# Fitting a minibinder to the GILT-like protein ZK669.3

A tryptophan on a helix, one turn from a tyrosine, marks this site on the GILT-like protein ZK669.3 of Caenorhabditis elegans. An 81-residue minibinder was modelled against it and altered by scripted swaps, with each candidate built from, and compared with, the best design so far. Nothing was tested at the bench, so all structures and effects on binding here are computed predictions.

Target sequence: KDKGANGDMVNIVAFGEGRCSDTSYWMKWHWLPMWRMLGSTGRINFDYHPYGIKTTCVDSESADDVVCDCHHGNRECLLNQLQACVIEALPNFEDYMEVVTCIQGKQNISMAAEVCFEGPTKLDRTKMMECAESRHGRKLFSDQENIVAQMAPEMDWAPWILINGTRYKEAEEDLWQFLCDRFIDPRPIHCPKKIVY

Starting binder: SVEELFKESVEDAIDIIKKERKKKPMKWAVRTLKYMAEFIEDEDLRERLQKKLKKLAKYVEEGDFDKAQEVLEEMREILNQ

Folding the sequences together gives this model.
């Protein structure tokens, strides 16, 4: 996709966990407000990876399958897998983040499925649930270990936020302000007042 | 519109405070709502909401989540008029 009308794209990559409260609060109070207010600028690119810390995956050579233990238990693995299935089905973040943020923090994938597939994206609830519970969903999830090794080998916290390839804790604490102050020039009209230190 | 986005964010804050009574996510909610309120074009509505946001910030800092929730519900009612 082309750059926005008045500047370079800002590339944001986030890693998070389906039952991590810090990831959930970040999505609700940092990603969503930022996207709601700055998305129309055309200057934001975003990729989400539902893969976090303290995850171990063991391959089954005979079954071409994988079993993972997730930081917050099997319910988290399943939520991560459901989010990964959504991302596979909707490769554009503008579409998949509506669903991913809905799934985030639900008690389990059944509860997520009750409400998160009714939006304009028209995802098939049954297909998504089958994917999440299948070896395909498990492999989609576990294959993200390669992405972590490439992009964030030092990751030791979730959510983990990269801007233009570099990790910034400020993006976890005030994404909207941080982007406006440091990365988006000229400053959009829907930016908070600049912080002067 | 920023007014509709603000309304959605108030609903998110109400949902969170009902489920979890914690300062950190509520402080983030307050900061977000304060940022968004500056862009509400209706001056009377903006000023009424900004007055409520001052009270909300105080109650969140004090850890008075009952009063914080009450203020959020008052803001919801203002936005639904």
């Amino acid at each position: 996709k082309d750059k926005g009308a008045n500047g370079d794209m800002v590339n944001i990559v986030a890693f998070g966990e389906g039952r991590c409260s810090d990831t959930s609060y970040w999505m609700k109070w940092h990603w969503l407000p930022m996207w709601r207010m700055l998305g129309s600028t055309g200057r934001i690119n975003f990729d989400y990876h539902p893969y976090g810390i303290k995850t171990t995956c063991v391959d089954s050579e005979s079954a071409d399958d994988v079993v993972c233990d997730c930081h917050h238990g099997n319910r988290e693995c399943l939520l991560n897998q459901l989010q990964a299935c959504v991302i596979e089905a909707l490769p554009n973040f503008e579409d998949y983040m509506e669903v991913v943020t809905c799934i985030q923090g639900k008690q389990n994938i059944s509860m997520a499925a009750e409400v998160c597939f009714e939006g304009p994206t028209k995802l098939d609830r049954t297909k998504m649930m089958e994917c999440a519970e299948s070896r395909h969903g498990r492999k989609l999830f576990s294959d993200q270990e390669n992405i972590v090794a490439q992009m964030a080998p030092e990751m030791d916290w979730a959510p983990w936020i990269l801007i233009n390839g570099t990790r910034y804790k400020e993006a976890e604490e005030d994404l909207w302000q941080f982007l406006c102050d440091r990365f988006i020039d000229p400053r959009p009209i829907h930016c908070p007042k600049k912080i002067v230190y | 519109s920023v007014e509709e986005l603000f309304k959605e964010s108030v609903e998110d804050a109400i949902d969170i405070i009902k489920k979890e009574r914690k300062k950190k996510p509520m402080k983030w909610a307050v900061r977000t709502l304060k940022y968004m309120a500056e862009f509400i074009e209706d001056e009377d509505l903006r000023e009424r909401l900004q007055k409520k946001l001052k009270k909300l910030a105080k109650y969140v800092e004090e850890g008075d989540f009952d009063k914080a929730q009450e203020v959020l519900e008052e803001m919801r009612e203002i936005l639904n008029q």

At the start, two binder helices gathered around that tryptophan, target W29, touching it with S9, D12, A13, I16, W28, A29 and T32. Binder E20, P25 and W28 met the neighbouring tyrosine, target Y25. Farther along, binder Y35, M36 and F39 covered a largely nonpolar patch that included target M37, W176 and P192. Salt bridges reached target D22, K28, R36 and D174.

## The aromatic centre and its flanks

The first candidate combined A13I, W28S and A29Y, and it ranked far lower than the start. Binder W28 had lain against target Y25, W29 and H30, whereas serine offered only a hydrogen bond to Y25. Both enlarged alanine positions still touched target W29, but binder S9 and D12 lost it. Lost ring packing and crowding were both plausible causes.

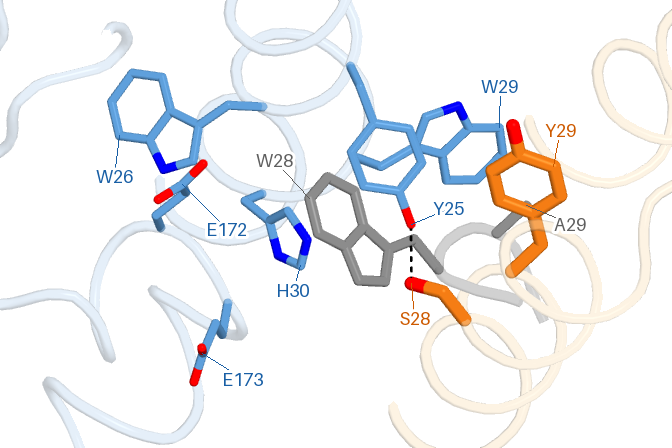
W28S and A29Y near target Y25, W29 and H30, with old side chains in gray, new ones in orange and target residues in blue. Here and below, any dashes link polar atoms that lie close in one sampled model; the discussion ignores those that don't recur across predictions.

W28Y, K34Q and K55E together were predicted to be helpful, and all three were carried forward. Tyrosine kept the same three target rings as partners, while binder Y35 gained packing against target Q177 and binder M36 reached target P33. Binder positions 34 and 55 had no lasting target contact before or after, which made the smaller ring the likeliest explanation, though this candidate did not isolate it.

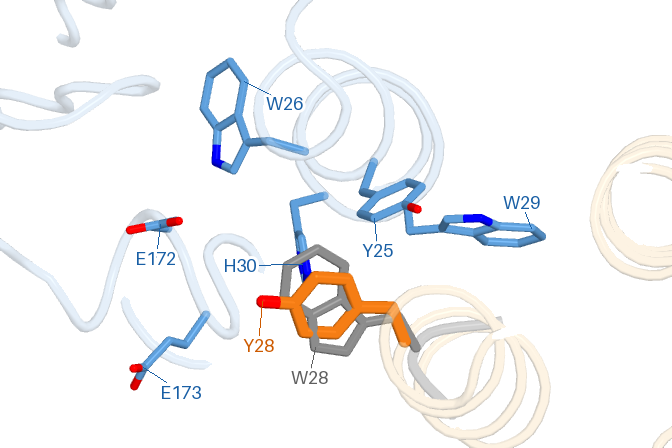
W28Y among target Y25, W29 and H30.

With L5Q, Y28T and M36Y, the ranking hardly moved, and the swaps were not kept. Threonine at binder position 28 no longer reached target Y25. However, binder Q5 added a hydrogen bond to target R36, and binder Y36 extended to target M37, so gains may have offset losses.

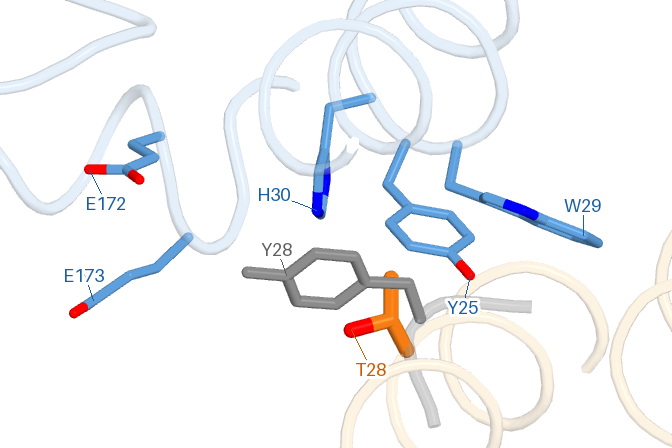
Y28T beside target Y25, W29 and H30.

A candidate carrying S9W, D12Q, R31K and Y35L ranked lower. Binder Y35 had hydrogen-bonded to target D174 and Q177, which a leucine side chain cannot do. Glutamine at 12 traded a salt bridge with target K28 for a hydrogen bond, and lysine at 31 kept the bridge to target D174 but missed the backbone of E173. These polar losses may have outweighed the wider packing of binder W9.

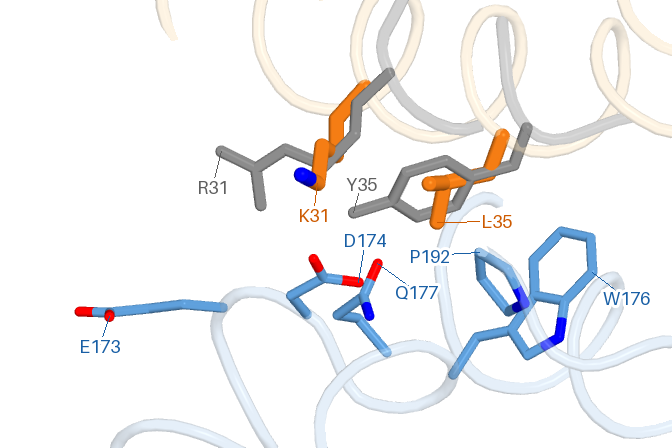
Y35L and R31K facing target E173, D174, W176 and Q177.

## Target Y25 and the length of the second binder helix

E8Y, E20F and P25M were predicted to be very harmful as a set. Removing the two glutamates cost a salt bridge with target R36 and a hydrogen bond to target Y25. Binder M25 still lay against that tyrosine, but binder K24 lost its bridge to target D22. The new aromatic rings seemed poor substitutes for polar partners, although losing the proline could also have mattered.

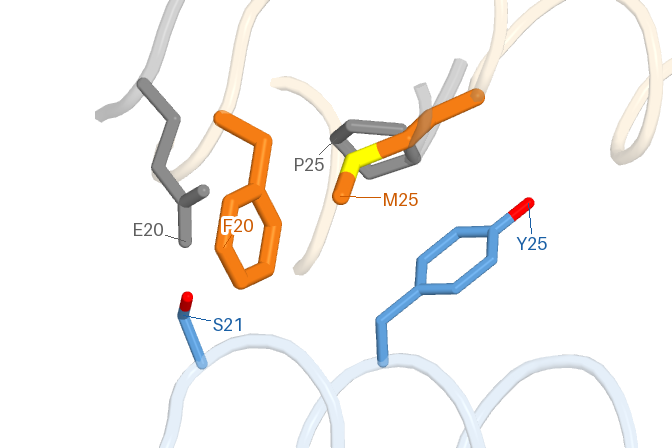
P25M and E20F near target S21 and Y25.

Combining S9I, D12M, T32M and F39V also sent the design far lower in rank. Binder F39 had spanned target M37, W176, H190 and C191, but the short valine reached only H190. The methionines gave up the salt bridge to target K28 and the hydrogen bond to the backbone of target W29. Any of these losses could have contributed.

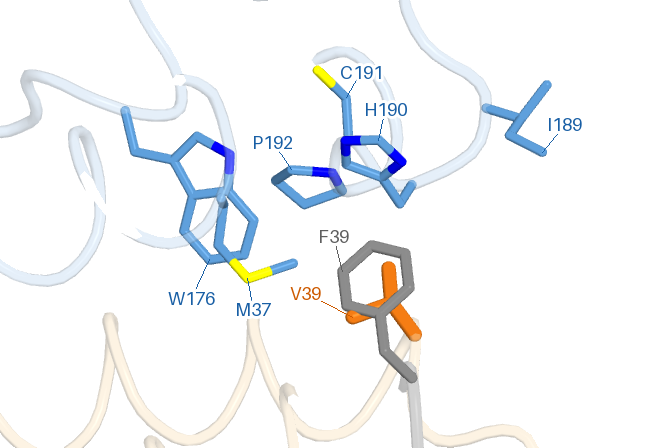
F39V by target M37, W176, H190 and C191.

The candidate with S9W, K24H and Y28R ranked much lower. Arginine at 28 formed salt bridges with target D22 and E172 but left W29 and H30, while histidine at 24 only grazed D22, the lysine's former partner. New charge pairs and broader packing by binder W9 apparently did not repay what was lost.

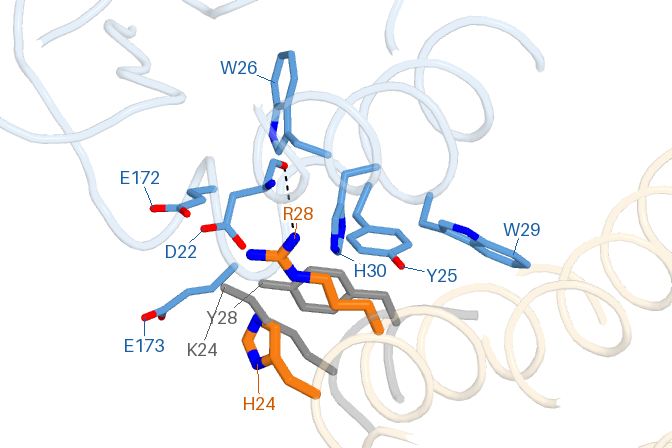
Y28R and K24H with target D22, Y25, W29, H30 and E172.

K22Y, P25W, T32W and F39W were together predicted to be strongly harmful. Binder W32 spread over target P33, R36, M37 and W176 but lost threonine's hydrogen bond to the W29 backbone, and binder W39 touched only target I189 and H190. The whole binder shifted, suggesting that the original arrangement could not house all four large rings.

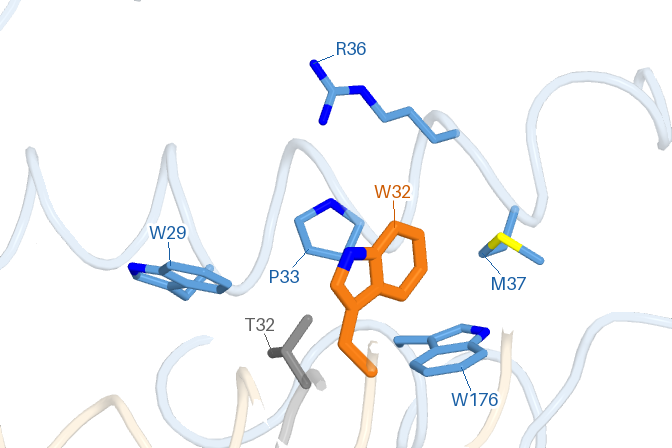
T32W amid target W29, P33, R36, M37 and W176.

On its own, P25F ranked lower. Phenylalanine kept proline's contact with target Y25 and added S21, yet binder Y28 came away from target Y25 and W29. The swap seemed to gain surface locally at the expense of a neighbour's fit.

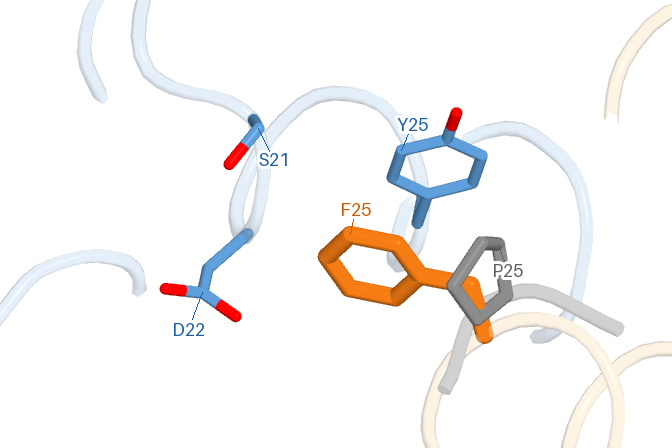
P25F next to target S21, D22 and Y25.

Another single swap, P25L, ranked far lower. Leucine also touched target Y25, but that tyrosine lost its hydrogen bond with binder E20 and its packing with binder Y28. Proline is compact, restricts the backbone and often suits the first turn of a helix. Here it probably let its neighbours settle around the target ring in a way that larger residues did not.

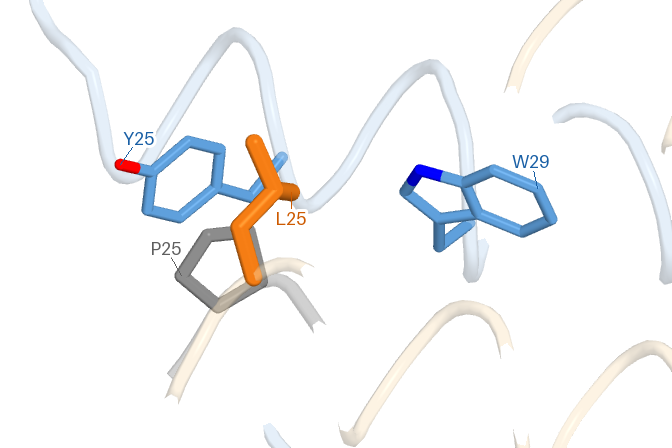
P25L with target Y25 and W29.

The prediction for K22I, Y28W, A29Y and Y35D was that they were very harmful together. Aspartate at 35 lost tyrosine's hydrogen bonds to target D174 and Q177, and may have been repelled by D174. Binder W28 lay toward target E173 and D174, away from Y25 and W29, perhaps displaced by the bulky binder Y29. Binder I22 found no lasting partner.

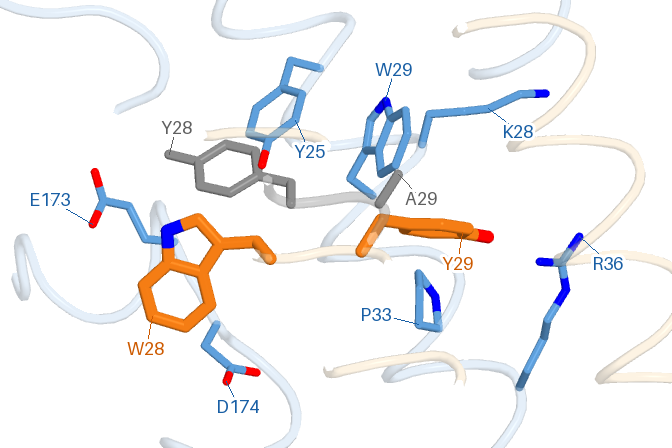
Y28W and A29Y around target Y25, W29, E173 and D174.

## Where both binder helices meet target Y25, K28 and W29

I16W alone ranked higher and became part of the best design so far. Isoleucine had touched only target W29, whereas tryptophan lay across S24, Y25 and K28. Its broad face probably suited the tyrosine ring and the hydrocarbon stem of the lysine. Nearby, binder S9 and D12 gained polar contacts with target R36.

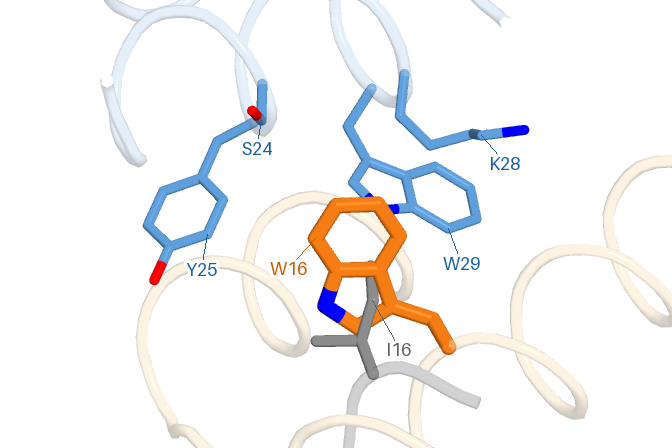
I16W against target S24, Y25, K28 and W29.

Restoring the original residue through Y28W was predicted to be harmful. Either ring touched target Y25, W29 and H30, but with tryptophan, binder E20 lost target Y25 and binder Y35 lost its packing against target Q177. This isolated the preference for tyrosine at 28, which seemed to come from how well the surrounding contacts survived.

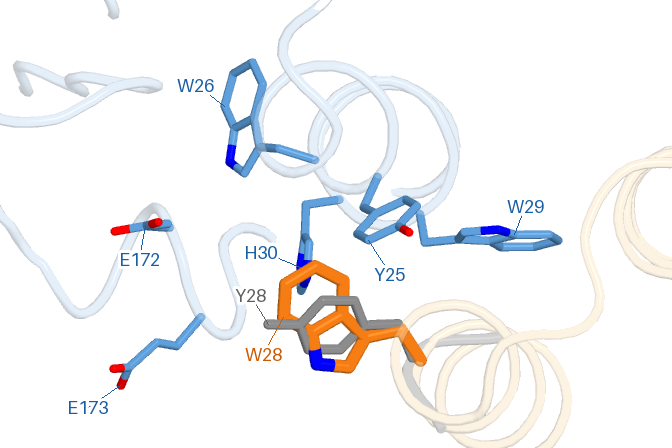
Y28W among target Y25, W29 and H30.

W16T, R31M, Q34K and M75I were predicted to be harmless overall, but brought no gain and were set aside. Threonine replaced tryptophan's packing with a hydrogen bond to target K28, which also gained a salt bridge from binder D15 while losing one from D12. Binder M31 touched target D174 without pairing charges, and binder positions 34 and 75 stayed clear of the target. Compensation may have masked the loss of the large ring.

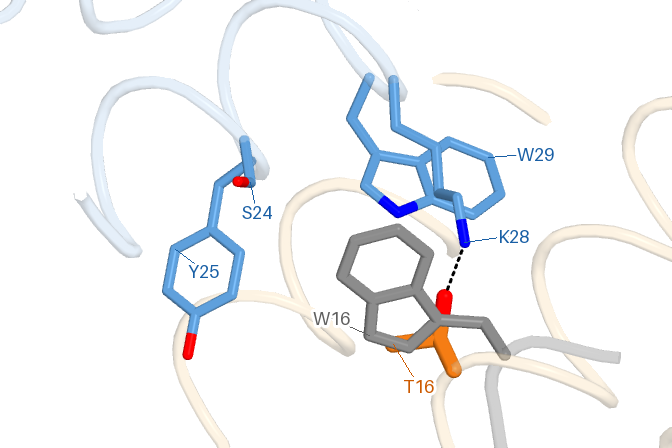
W16T near target S24, Y25, K28 and W29.

## The W176 patch and the target's C-terminal loop

S9A, R31M, T32A and E38Q ranked slightly higher, and all four were kept. Binder Q38 packed against target P192 and K193 and hydrogen-bonded to the K193 backbone, where glutamate had made no consistent contact. Binder Q34 and Y35 also reached target I195. The other three swaps gave up polar links to target R36, E173, D174 and W29, so closer engagement of the loop may have narrowly outweighed those losses. No single swap could be credited.

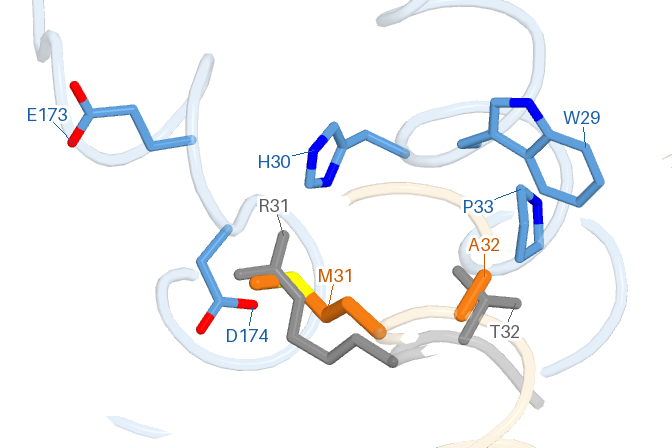
R31M and T32A by target W29, P33, E173 and D174.

A candidate with P25Y, A29M, Y35F and F39I ranked far lower. Phenylalanine at 35 kept most of the packing but lacked the hydroxyl that had bonded to target D174. Isoleucine at 39 lost target W176, C191 and P192. Binder positions 25 and 29 made new hydrogen bonds, but replacing the proline had already been unfavourable by itself, so several causes were plausible.

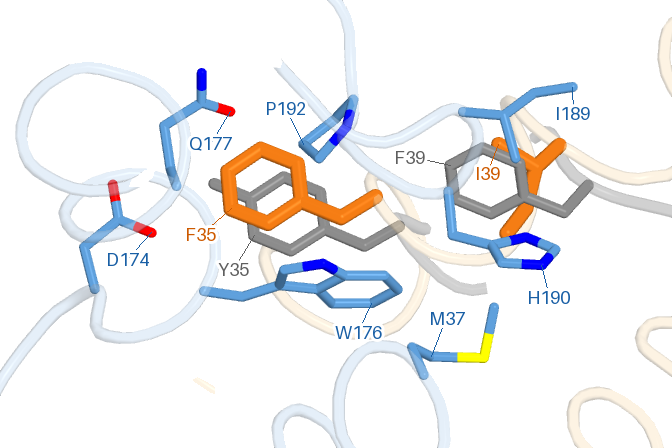
Y35F and F39I facing target M37, D174, W176 and P192.

A32F, Y35W and Q38E left the ranking about where it was and were not adopted. Binder F32 added target W29 and W176 to its contacts. Binder W35 exchanged the hydrogen bond with target D174 for one to the H190 backbone and reached nonpolar target residues including M34, M37 and L38, while binder E38 kept the bond to target K193. This looked like a different, comparable way to fill the patch.

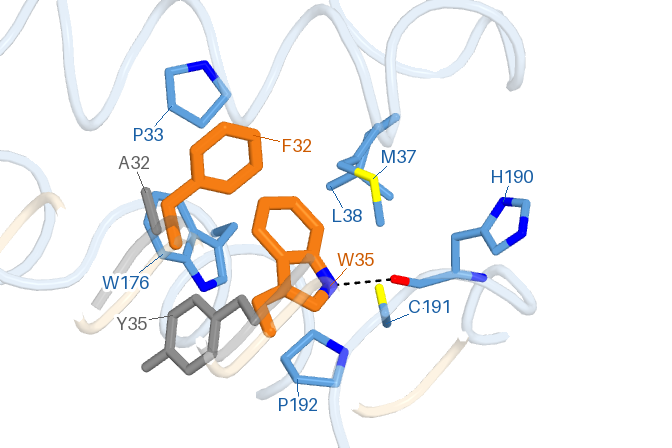
Y35W and A32F amid target P33, M37, L38, W176 and H190.

K54M was predicted to be harmless but no improvement, so lysine stayed. Methionine on the binder's third helix reached target Y197, which lysine had not steadily touched, while binder Y35 lost target I195. A contact with the very end of the target chain may have been worth little.

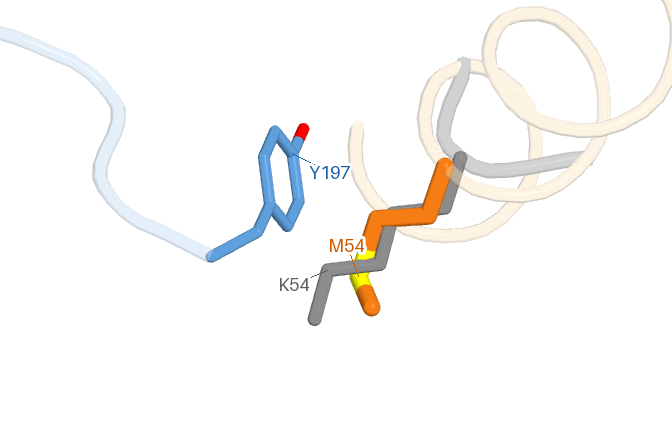
K54M beside target Y197.

## What the interface asks of a binder

The best design overall carried S9A, I16W, W28Y, R31M, T32A, K34Q, E38Q and K55E. It ranked far higher than the start, and its interface was predicted with confidence.

Final binder: SVEELFKEAVEDAIDWIKKERKKKPMKYAVMALQYMAQFIEDEDLRERLQKKLKELAKYVEEGDFDKAQEVLEEMREILNQ

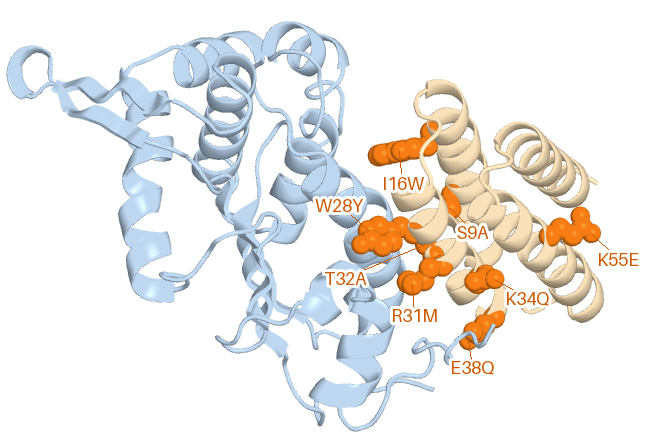
The whole final complex, with the target in pale blue, the binder in pale orange and side chains that differ from the start as orange spheres.

The predictions favoured a close fit around target Y25, K28, W29 and H30. Single swaps gave the clearest support to three binder residues: proline at 25, tyrosine over tryptophan at 28, and tryptophan over isoleucine at 16. Small alanines stayed at binder positions 13 and 29, against target W29.

Evidence elsewhere came mostly from grouped swaps and was less certain. It favoured phenylalanine at binder position 39, spanning target M37, W176 and the loop, and an aromatic residue able to donate a hydrogen bond at 35. A polar side chain at 38 could reach the target K193 backbone, and alanine sufficed at 32. Around the rim, the best design kept binder E8, D12, E20 and K24 paired with target R36, K28, Y25 and D22, respectively.

The predictions argued most directly against replacing binder P25. More tentatively, they discouraged bulk at 29, serine or arginine at 28, leucine or aspartate at 35, and valine, isoleucine or tryptophan at 39. A larger side chain was worth having only where its added contacts left the neighbouring fit around target Y25 and W29 largely intact.